Scientist: The target is a bacterial helix-turn-helix domain-containing protein, and the binder is a nanobody.
Target sequence: MEIKDIIKHIHCYMELQNNAERITQEDMAKRIGISKRAYSEYYRGNNKPLGMKVLLRMLNKLTNDEIIKIVRMWQEDETRGRKREKKEKII
Starting binder sequence: DVQLVESGGGSVQAGGSLRLSCAASGRSENTLMEAWFRQAPGKEREFVVAILLKDRSASYADSVKGRFTISVDNAKDTVYLQMNSLKPEDTAVYYCAAGEVTDDDDGNQYYWGLGTQVTVSS

Modelled complex:
């Protein structure tokens, strides 16, 4: 799971909260308080580190359950990645 | 492209139940959300419920909370809407919609079914 996958998942949670109505990348950027260009770069996976302040702004748009799901999803993916790296070193 | 076919509509007396189905074809790993909307004659289309297919997070309109339940059978690419305690005000054409993630600036691409009629008589 890459950072862009997390951003796309947050975007979908926000659309879910928006009565399943489309939210443009420009509108999402306005809601989060960053530039459209910055949001589009995260969304398309330009592989830049996500700032902690920006991450907290995004998480604060989600429900409690959605925050937990995002964090657990990332934790589970890192666990799989570590297992994959160990297998590759053995081979 | 996602194609959606609704079924299960019909007529029922107030207090009755119906179960709608939305069968999808052409889903991809980018098809993340499905939803139900409804439109009564002379009124604007209104949101009923949406669900994320992978983690089953759902959001209901206030007017249907506690009466309607959405569920997913991903093996059949089908979403169900269980409608209980139906009221005459629930009379509408019910549309299924699917949201697909894209890289476009305009947001996700949405696909729509043709709708199924639900009629609730007093």
């Amino acid at each position: 799971m890459e950072i862009k996958d997390i951003i796309k998942h947050i975007h979908c949670y926000m659309e879910l909260q928006n009565n399943a109505e489309r939210i443009t990348q420009e509108d999402m950027a306005k809601r989060i308080g960053i530039s459209k260009r910055a949001y589009s770069e995260y969304y398309r996976g330009n592989n830049k580190p996500l700032g902690m302040k920006v991450l907290l702004r995004m998480l604060n748009k989600l429900t409690n359950d959605e925050i937990i799901k995002i964090v657990r999803m990332w934790q589970e993916d890192e666990t799989r990645g570590r297992k994959r790296e160990k297998k590759e070193k053995i081979i | 492209d996602v194609q959606l076919v609704e079924s299960g509509g019909g007529s029922v007396q107030a207090g009755g139940s119906l179960r709608l189905s939305c069968a999808a074809s052409g889903r991809s790993e980018n098809t993340l959300m499905e939803a139900w909307f409804r439109q009564a004659p002379g009124k604007e289309r209104e949101f009923v419920v949406a669900i994320l297919l992978k983690d089953r997070s759902a959001s209901y309109a206030d007017s249907v909370k506690g009466r309607f339940t959405i569920s997913v059978d991903n093996a059949k690419d089908t979403v169900y809407l269980q409608m209980n305690s139906l009221k005459p005000e629930d009379t509408a054409v019910y549309y299924c919609a699917a949201g697909e993630v894209t890289d476009d600036d305009d947001g996700n691409q949405y696909y729509w079914g043709l709708g199924t009629q639900v009629t609730v008589s007093s």
Nothing here was measured in a lab: the structures are modelled, and each effect is called from a structure prediction model's own score for the interface.

Scientist: The first candidate combines K54→Y in CDR2 with V101→H and D105→Q in CDR3. How does it compare with the start?

Colleague: Computed binding goes up, so all three mutations carry forward. K54 has no steady contact, while Y54 packs on the target's H9, C12, Y13 and M73. V101 packs only on the target's K8; H101 adds H11, C12 and Y43, plus hydrogen bonds to E15 and Y43. Q105 gives up D105's salt bridges to K36 and R44. The likely gain is aromatic surface, though the three arrive together and can't be ranked.

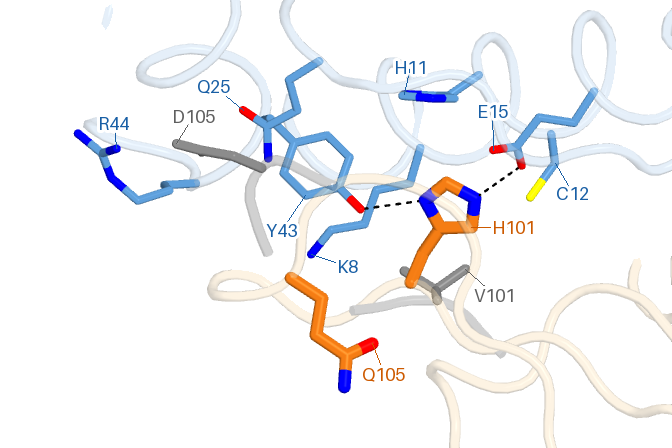
V101→H and D105→Q beside target residues K8, H11, C12, E15, Q25, Y43 and R44, with the old side chains gray, the new ones orange and the target blue. Throughout, dashed lines are the polar contacts of just the one model drawn; only those that persist from model to model count as bonds in the text.

Scientist: Next, A50→V in CDR2 plus T102→K in CDR3. What happens?

Colleague: This candidate is predicted to bind more weakly than the current lead, which stays as it is. V50 packs on the target's Y13 and L16, which A50 hardly reaches, but K102 finds no steady partner and the pose shifts. One plausible cost is charge, since position 102 lies near the target's K8 and a second lysine there would be repelled.

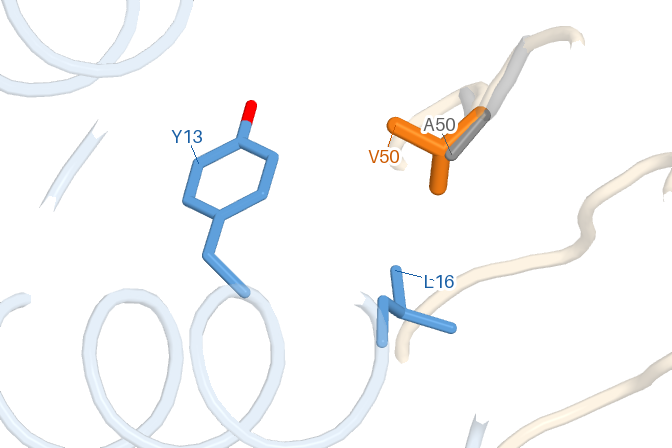
A50→V near target residues Y13 and L16, with the old binder laid onto the new pose.

Scientist: And D55→V with S57→D, both in CDR2, plus Y110→F in CDR3?

Colleague: Computed binding holds level, so the lead is unchanged. V55 swaps D55's contacts with the target's Y13 and K69 for packing on M73 and E76. D57 turns a hydrogen bond to K69 into a salt bridge. F110 loses Y110's hydrogen bond to the backbone of A20 but packs more widely, on C12, E15, L16, A20 and E21. Gains and losses may simply offset.

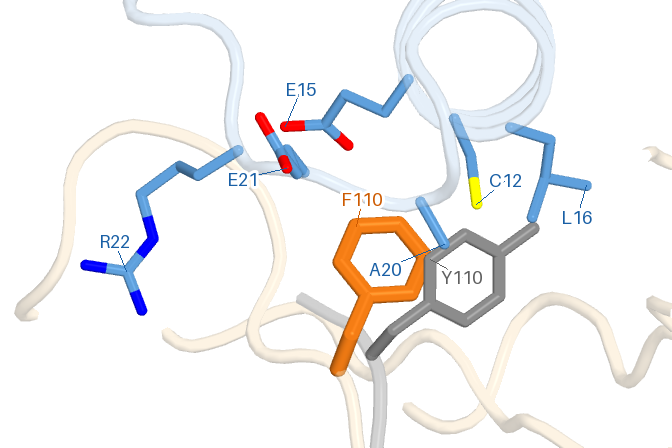
Y110→F near target residues C12, E15, L16, A20, E21 and R22, with the old binder laid onto the new pose.

Scientist: Suppose S57→D returns, now with H101→R and N108→S in CDR3.

Colleague: That is predicted to destabilize the complex strongly. D57 again pairs with the target's K69, and R101 forms a salt bridge with E15, yet R101 no longer packs on H11 or C12. S108 still hydrogen-bonds to E15 but without N108's packing. The lost packing may matter, but the contacts don't fully explain so large a fall.

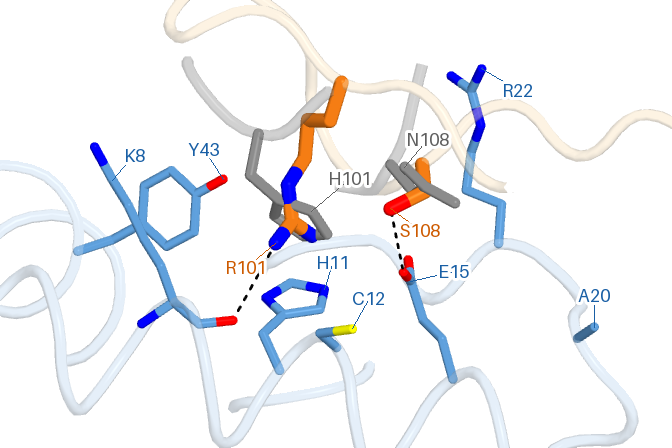
H101→R and N108→S near target residues K8, H11, C12, E15, A20, R22 and Y43.

Scientist: What about Y54→F in CDR2 together with H101→T and G107→H in CDR3?

Colleague: No real change is predicted, and the lead stands. F54 still packs on the target's H9, C12 and Y13, without Y54's hydrogen bond to the H9 backbone. T101 keeps K8 and Y43 and hydrogen-bonds to R22, which H107 also contacts. Those new links to R22 may make up for the ones D106 loses.

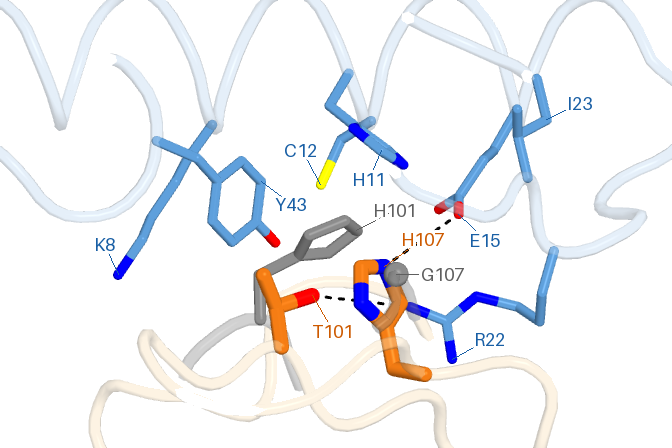
H101→T and G107→H near target residues K8, H11, C12, E15, R22, I23 and Y43.

Scientist: Now Y54→K and D55→S in CDR2, with H101→V in CDR3.

Colleague: Computed binding goes down sharply. K54 and S55 have no steady contacts, so the packing of Y54 and D55 on the target's Y13 disappears. V101 touches only K8. The broad loss of contact is the likely cause, but no single mutation can be blamed.

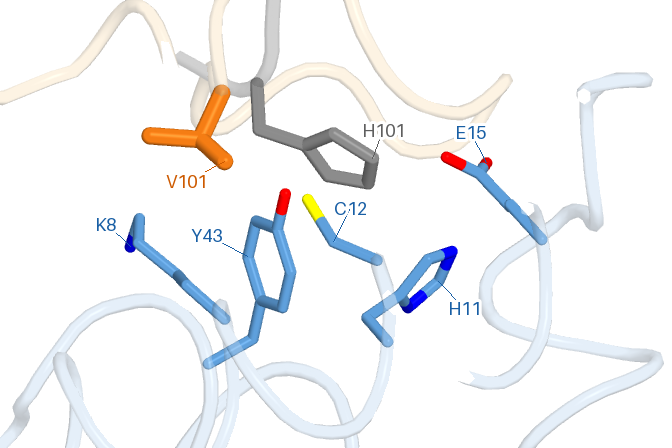
H101→V near target residues K8, H11, C12, E15 and Y43.

Scientist: Three CDR2 mutations next: Y54→P, A58→L and S59→I.

Colleague: This candidate is predicted to bind far more weakly. I59 gains packing on the target's Y13, E66 and K69, and L58 makes a backbone hydrogen bond to K69. P54, however, touches nothing steadily, and the pose shifts. Proline has no aromatic ring to replace tyrosine's, which may be part of the loss.

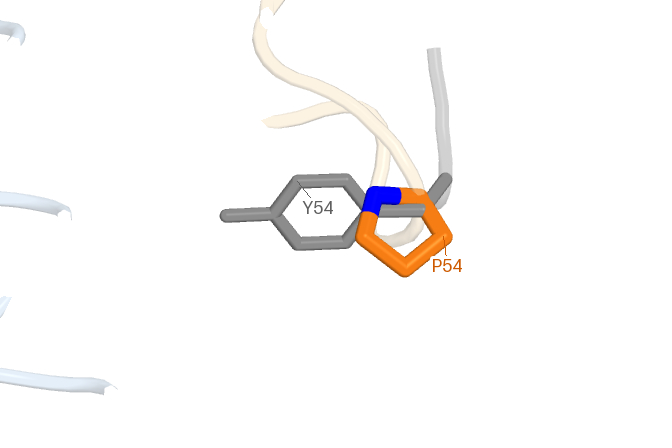
Y54→P with the old binder laid onto the new pose, where no target residue is close enough to be drawn.

Scientist: How about L52→I in CDR2 with D103→W and G107→S in CDR3?

Colleague: The predicted strength stays about where it was, so nothing carries forward. I52 keeps L52's contacts with the target's C12, Y13 and L16. W103 gives up D103's salt bridges to K4 and K8 but packs on Y43 and R44, and S107 hydrogen-bonds to R22 and I23. Aromatic packing may be compensating for lost charge pairing.

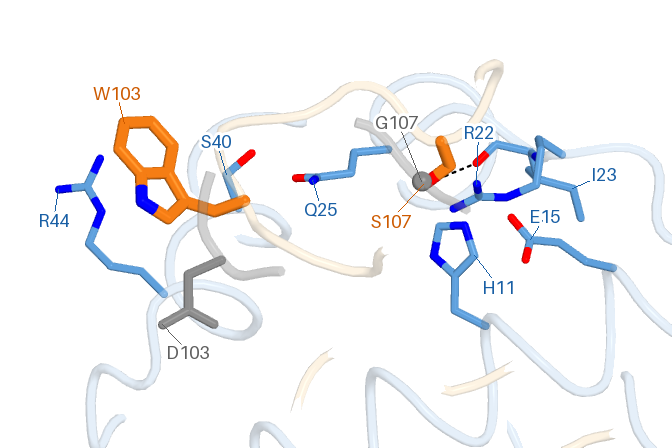
D103→W and G107→S near target residues H11, E15, R22, I23, Q25, S40 and R44.

Scientist: Then S57→Y in CDR2 and D103→Q in CDR3?

Colleague: Computed binding goes down. Y57 packs on the target's Y13, L16, E66 and K69, but loses S57's hydrogen bond to K69. Q103 loses both salt bridges and barely meets Y43 and R44. Glutamine brings neither aspartate's charge nor tryptophan's aromatic surface, which may explain some of the drop.

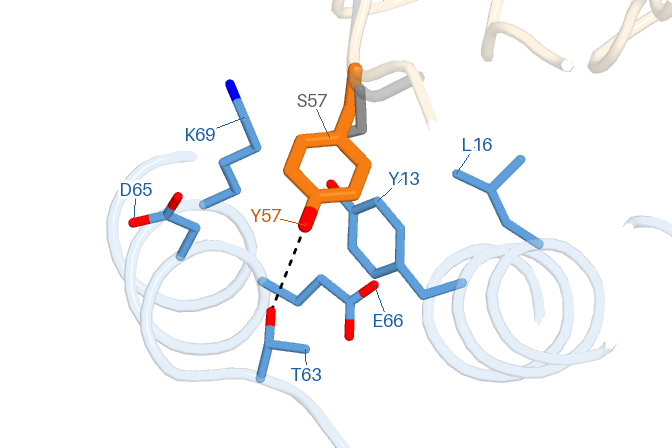
S57→Y near target residues Y13, L16, T63, D65, E66 and K69.

Scientist: Let's take Y54→P in CDR2, with H101→R and N108→D in CDR3.

Colleague: It is predicted to destabilize the complex, and the lead remains. P54 only grazes the target's H9, and R101 only grazes K8 and Y43. D108 gains hydrogen bonds to R22 and Y43 but sits close to E15, where two negative charges should repel. That is a likely contributor, not an isolated cause.

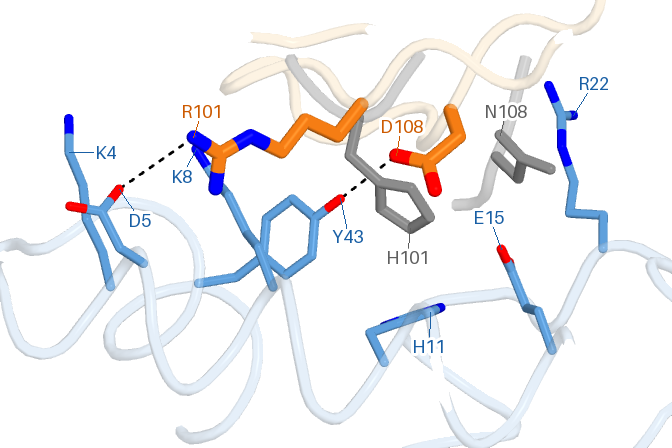
H101→R and N108→D near target residues K4, D5, K8, H11, E15, R22 and Y43.

Scientist: The next set is S57→D in CDR2, with N108→G and Y110→F in CDR3.

Colleague: Here the complex is predicted to be more stable, and D57, G108 and F110 join the lead. D57 forms a salt bridge with the target's K69. G108 drops N108's contacts with E15 for a backbone hydrogen bond to R22. F110 packs on C12, E15, L16 and A20, where a nonpolar ring plausibly fits well. The credit is shared, because D57 and F110 also appeared in the level candidate with V55.

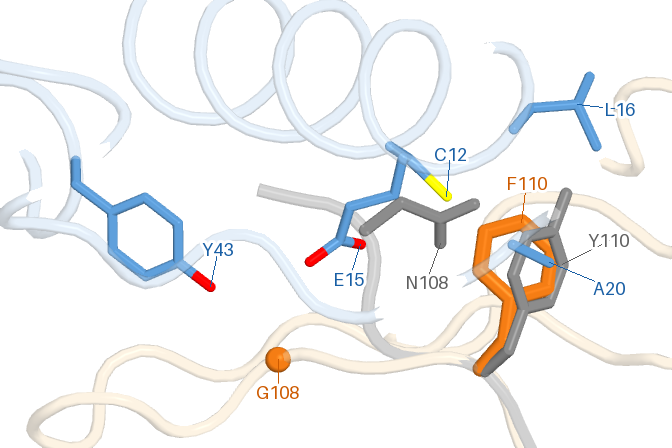
Y110→F and N108→G near target residues C12, E15, L16, A20 and Y43, with the old binder laid onto the new pose.

Scientist: From that lead, L52→Y in CDR2 plus D104→N and G108→P in CDR3?

Colleague: Computed binding is essentially unchanged. Y52 adds the target's E66 and K69 to L52's packing on Y13, and P108 replaces a backbone hydrogen bond to R22 with packing on H11, C12, E15 and Y43. N104 contacts nothing steadily, as D104 barely did. Meanwhile Y54 loses its contacts with D77, which may cancel the gains.

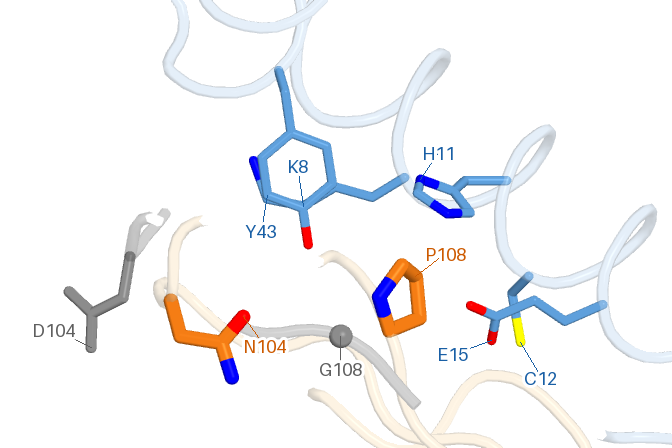
G108→P and D104→N near target residues K8, H11, C12, E15 and Y43.

Scientist: What if H101→V and F110→Y, both in CDR3, are made together?

Colleague: This pair is predicted to bind much more weakly. V101 keeps the target's K8 but loses H11, C12, E15 and Y43. Y110 regains a hydrogen bond to the A20 backbone while giving up F110's packing on C12, E15 and L16. The shrunken packing is a reasonable explanation, shared between the two positions.

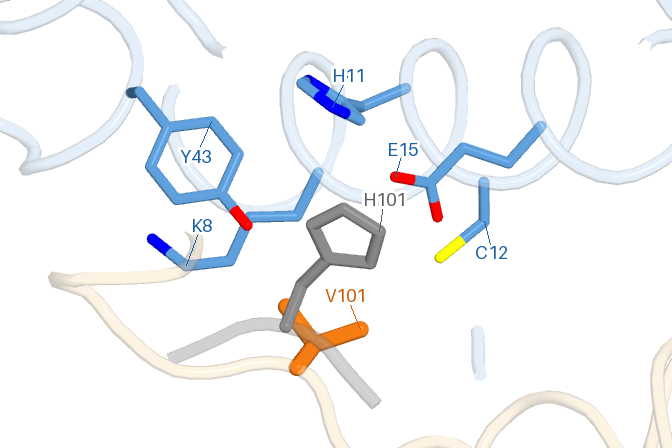
H101→V near target residues K8, H11, C12, E15 and Y43.

Scientist: And Y54→K and D57→Q in CDR2, with H101→D in CDR3?

Colleague: Computed binding falls a long way. K54 loses the hydrogen bond to the target's D77, and Q57 the salt bridge to K69. D101 does pair with K8 and reach Y43, but drops H11, C12 and E15. One possible reason is that an acid is poorly placed near E15.

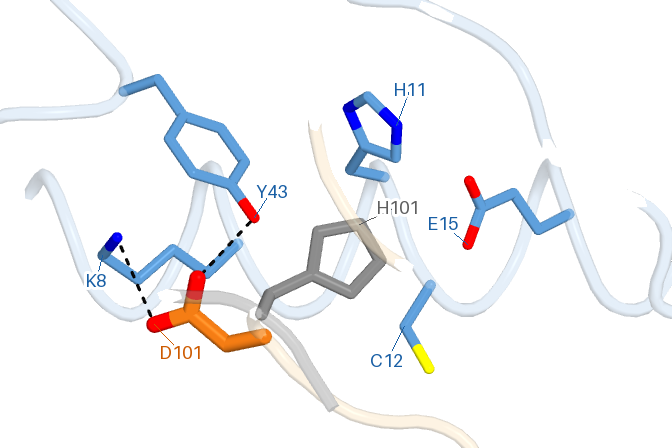
H101→D near target residues K8, H11, C12, E15 and Y43.

Scientist: Now D55→V in CDR2 and D106→G in CDR3.

Colleague: Tighter binding is predicted, so V55 and G106 enter the lead. D55 barely touches the target's M73, whereas V55 packs on M73 and E76; a nonpolar side chain plausibly suits that methionine. D106 used its backbone to hydrogen-bond to R22, and G106 keeps that link. Neither mutation is tested alone.

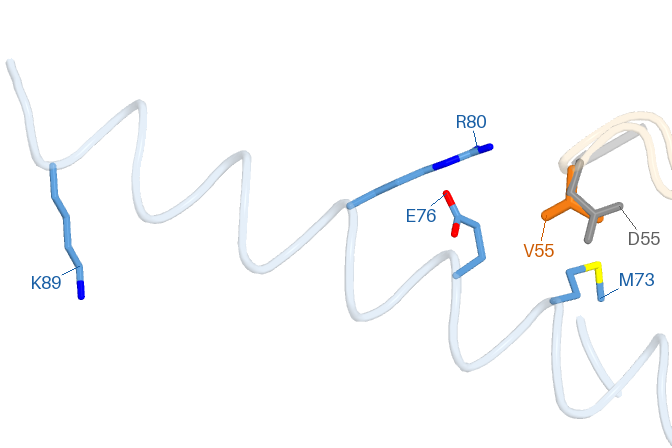
D55→V near target residues M73, E76, R80 and K89.

Scientist: Consider Y54→R in CDR2, with H101→Q and G108→V in CDR3.

Colleague: The complex is predicted to be strongly destabilized. R54 forms a salt bridge with the target's D77 but loses M73 and R80. Q101 holds only K8, and V108 trades the backbone hydrogen bond to R22 for packing on H11, C12 and E15. D103 also loses its salt bridges to K4 and K8, a likely part of the cost.

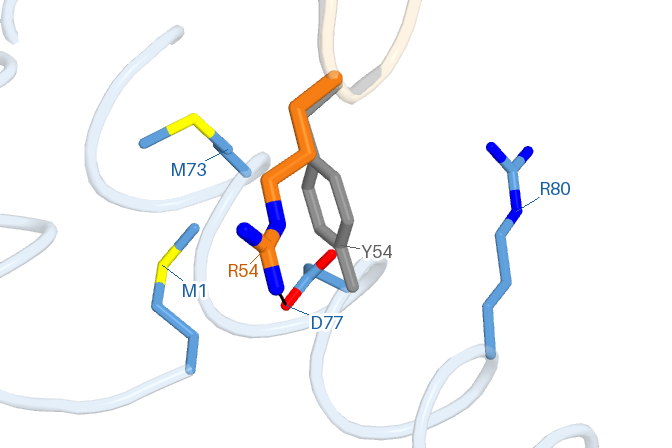
Y54→R near target residues M1, M73, D77 and R80.

Scientist: Next come three CDR3 mutations: G99→R, G106→R and F110→N.

Colleague: Predicted binding is far weaker. R99 gains a salt bridge with the target's E15 and a hydrogen bond to the A20 backbone, and R106 keeps the backbone link to R22. N110 has no steady contact, though, so F110's packing is gone and the pose shifts. Small, polar asparagine is probably a poor substitute for a nonpolar ring.

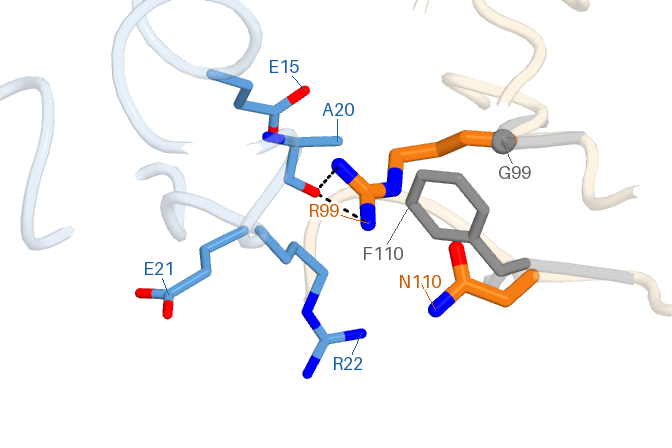
G99→R and F110→N near target residues E15, A20, E21 and R22, with the old binder laid onto the new pose.

Scientist: And L52→V in CDR2 with H101→N in CDR3?

Colleague: Computed binding drops steeply, and the lead is kept. V52 still packs on the target's Y13 but no longer on K69. N101 packs only on K8, losing H11, C12, Y43 and the hydrogen bonds. Both replacements are smaller, which may leave the surface less well covered.

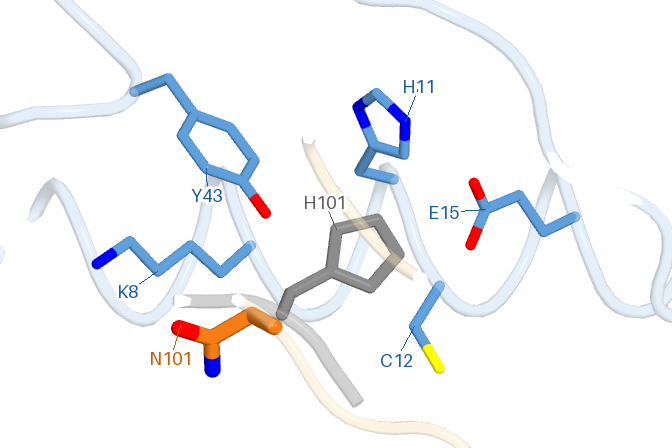
H101→N near target residues K8, H11, C12, E15 and Y43.

Scientist: So which design comes out on top?

Colleague: The lead carrying Y54, V55, D57, H101, Q105, G106, G108 and F110. It is predicted to bind far more tightly than the start.
Best design sequence: DVQLVESGGGSVQAGGSLRLSCAASGRSENTLMEAWFRQAPGKEREFVVAILLYVRDASYADSVKGRFTISVDNAKDTVYLQMNSLKPEDTAVYYCAAGEHTDDQGGGQFYWGLGTQVTVSS

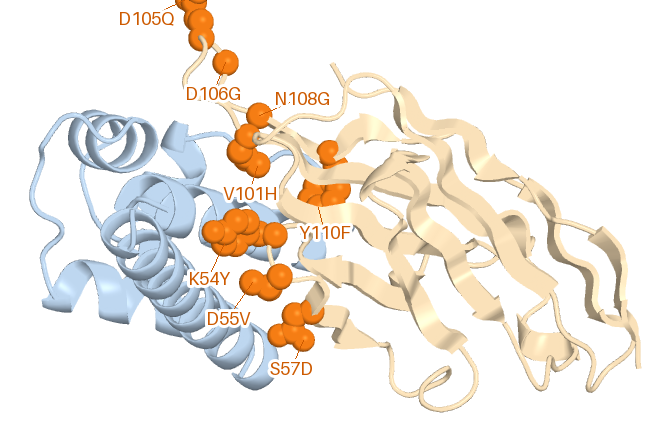
The whole complex, with the target pale blue, the binder pale orange and the side chains that differ from the start shown as orange spheres.

Scientist: What does this target want from a binder?

Colleague: The predictions favor histidine at 101, packing on the target's K8, H11, C12 and Y43 and hydrogen-bonding to E15 and Y43. Valine, arginine, aspartate, glutamine and asparagine there all appear in weaker candidates; threonine appears in a level one. Other mutations always came along, so the case is strong but not isolated.

At 110, they favor phenylalanine against C12, L16 and A20, and disfavor asparagine. At 54, an aromatic side chain looks best: phenylalanine appears in a level candidate, while lysine, arginine and proline appear only in weaker ones. Valine at 55 suits M73, and aspartate at 57 can pair with K69, though D57 also occurs in one much weaker candidate.

D103 pairs with K4 and K8. Tryptophan there came out level, glutamine worse. Glycine at 108 sits in the best design and proline held level, while serine, aspartate and valine came with losses. Overall, the predictions favor nonpolar and aromatic packing along the helix around C12 and L16, with acids facing the lysines. They advise against putting an acid near E15 or trading broad packing for a single new salt bridge.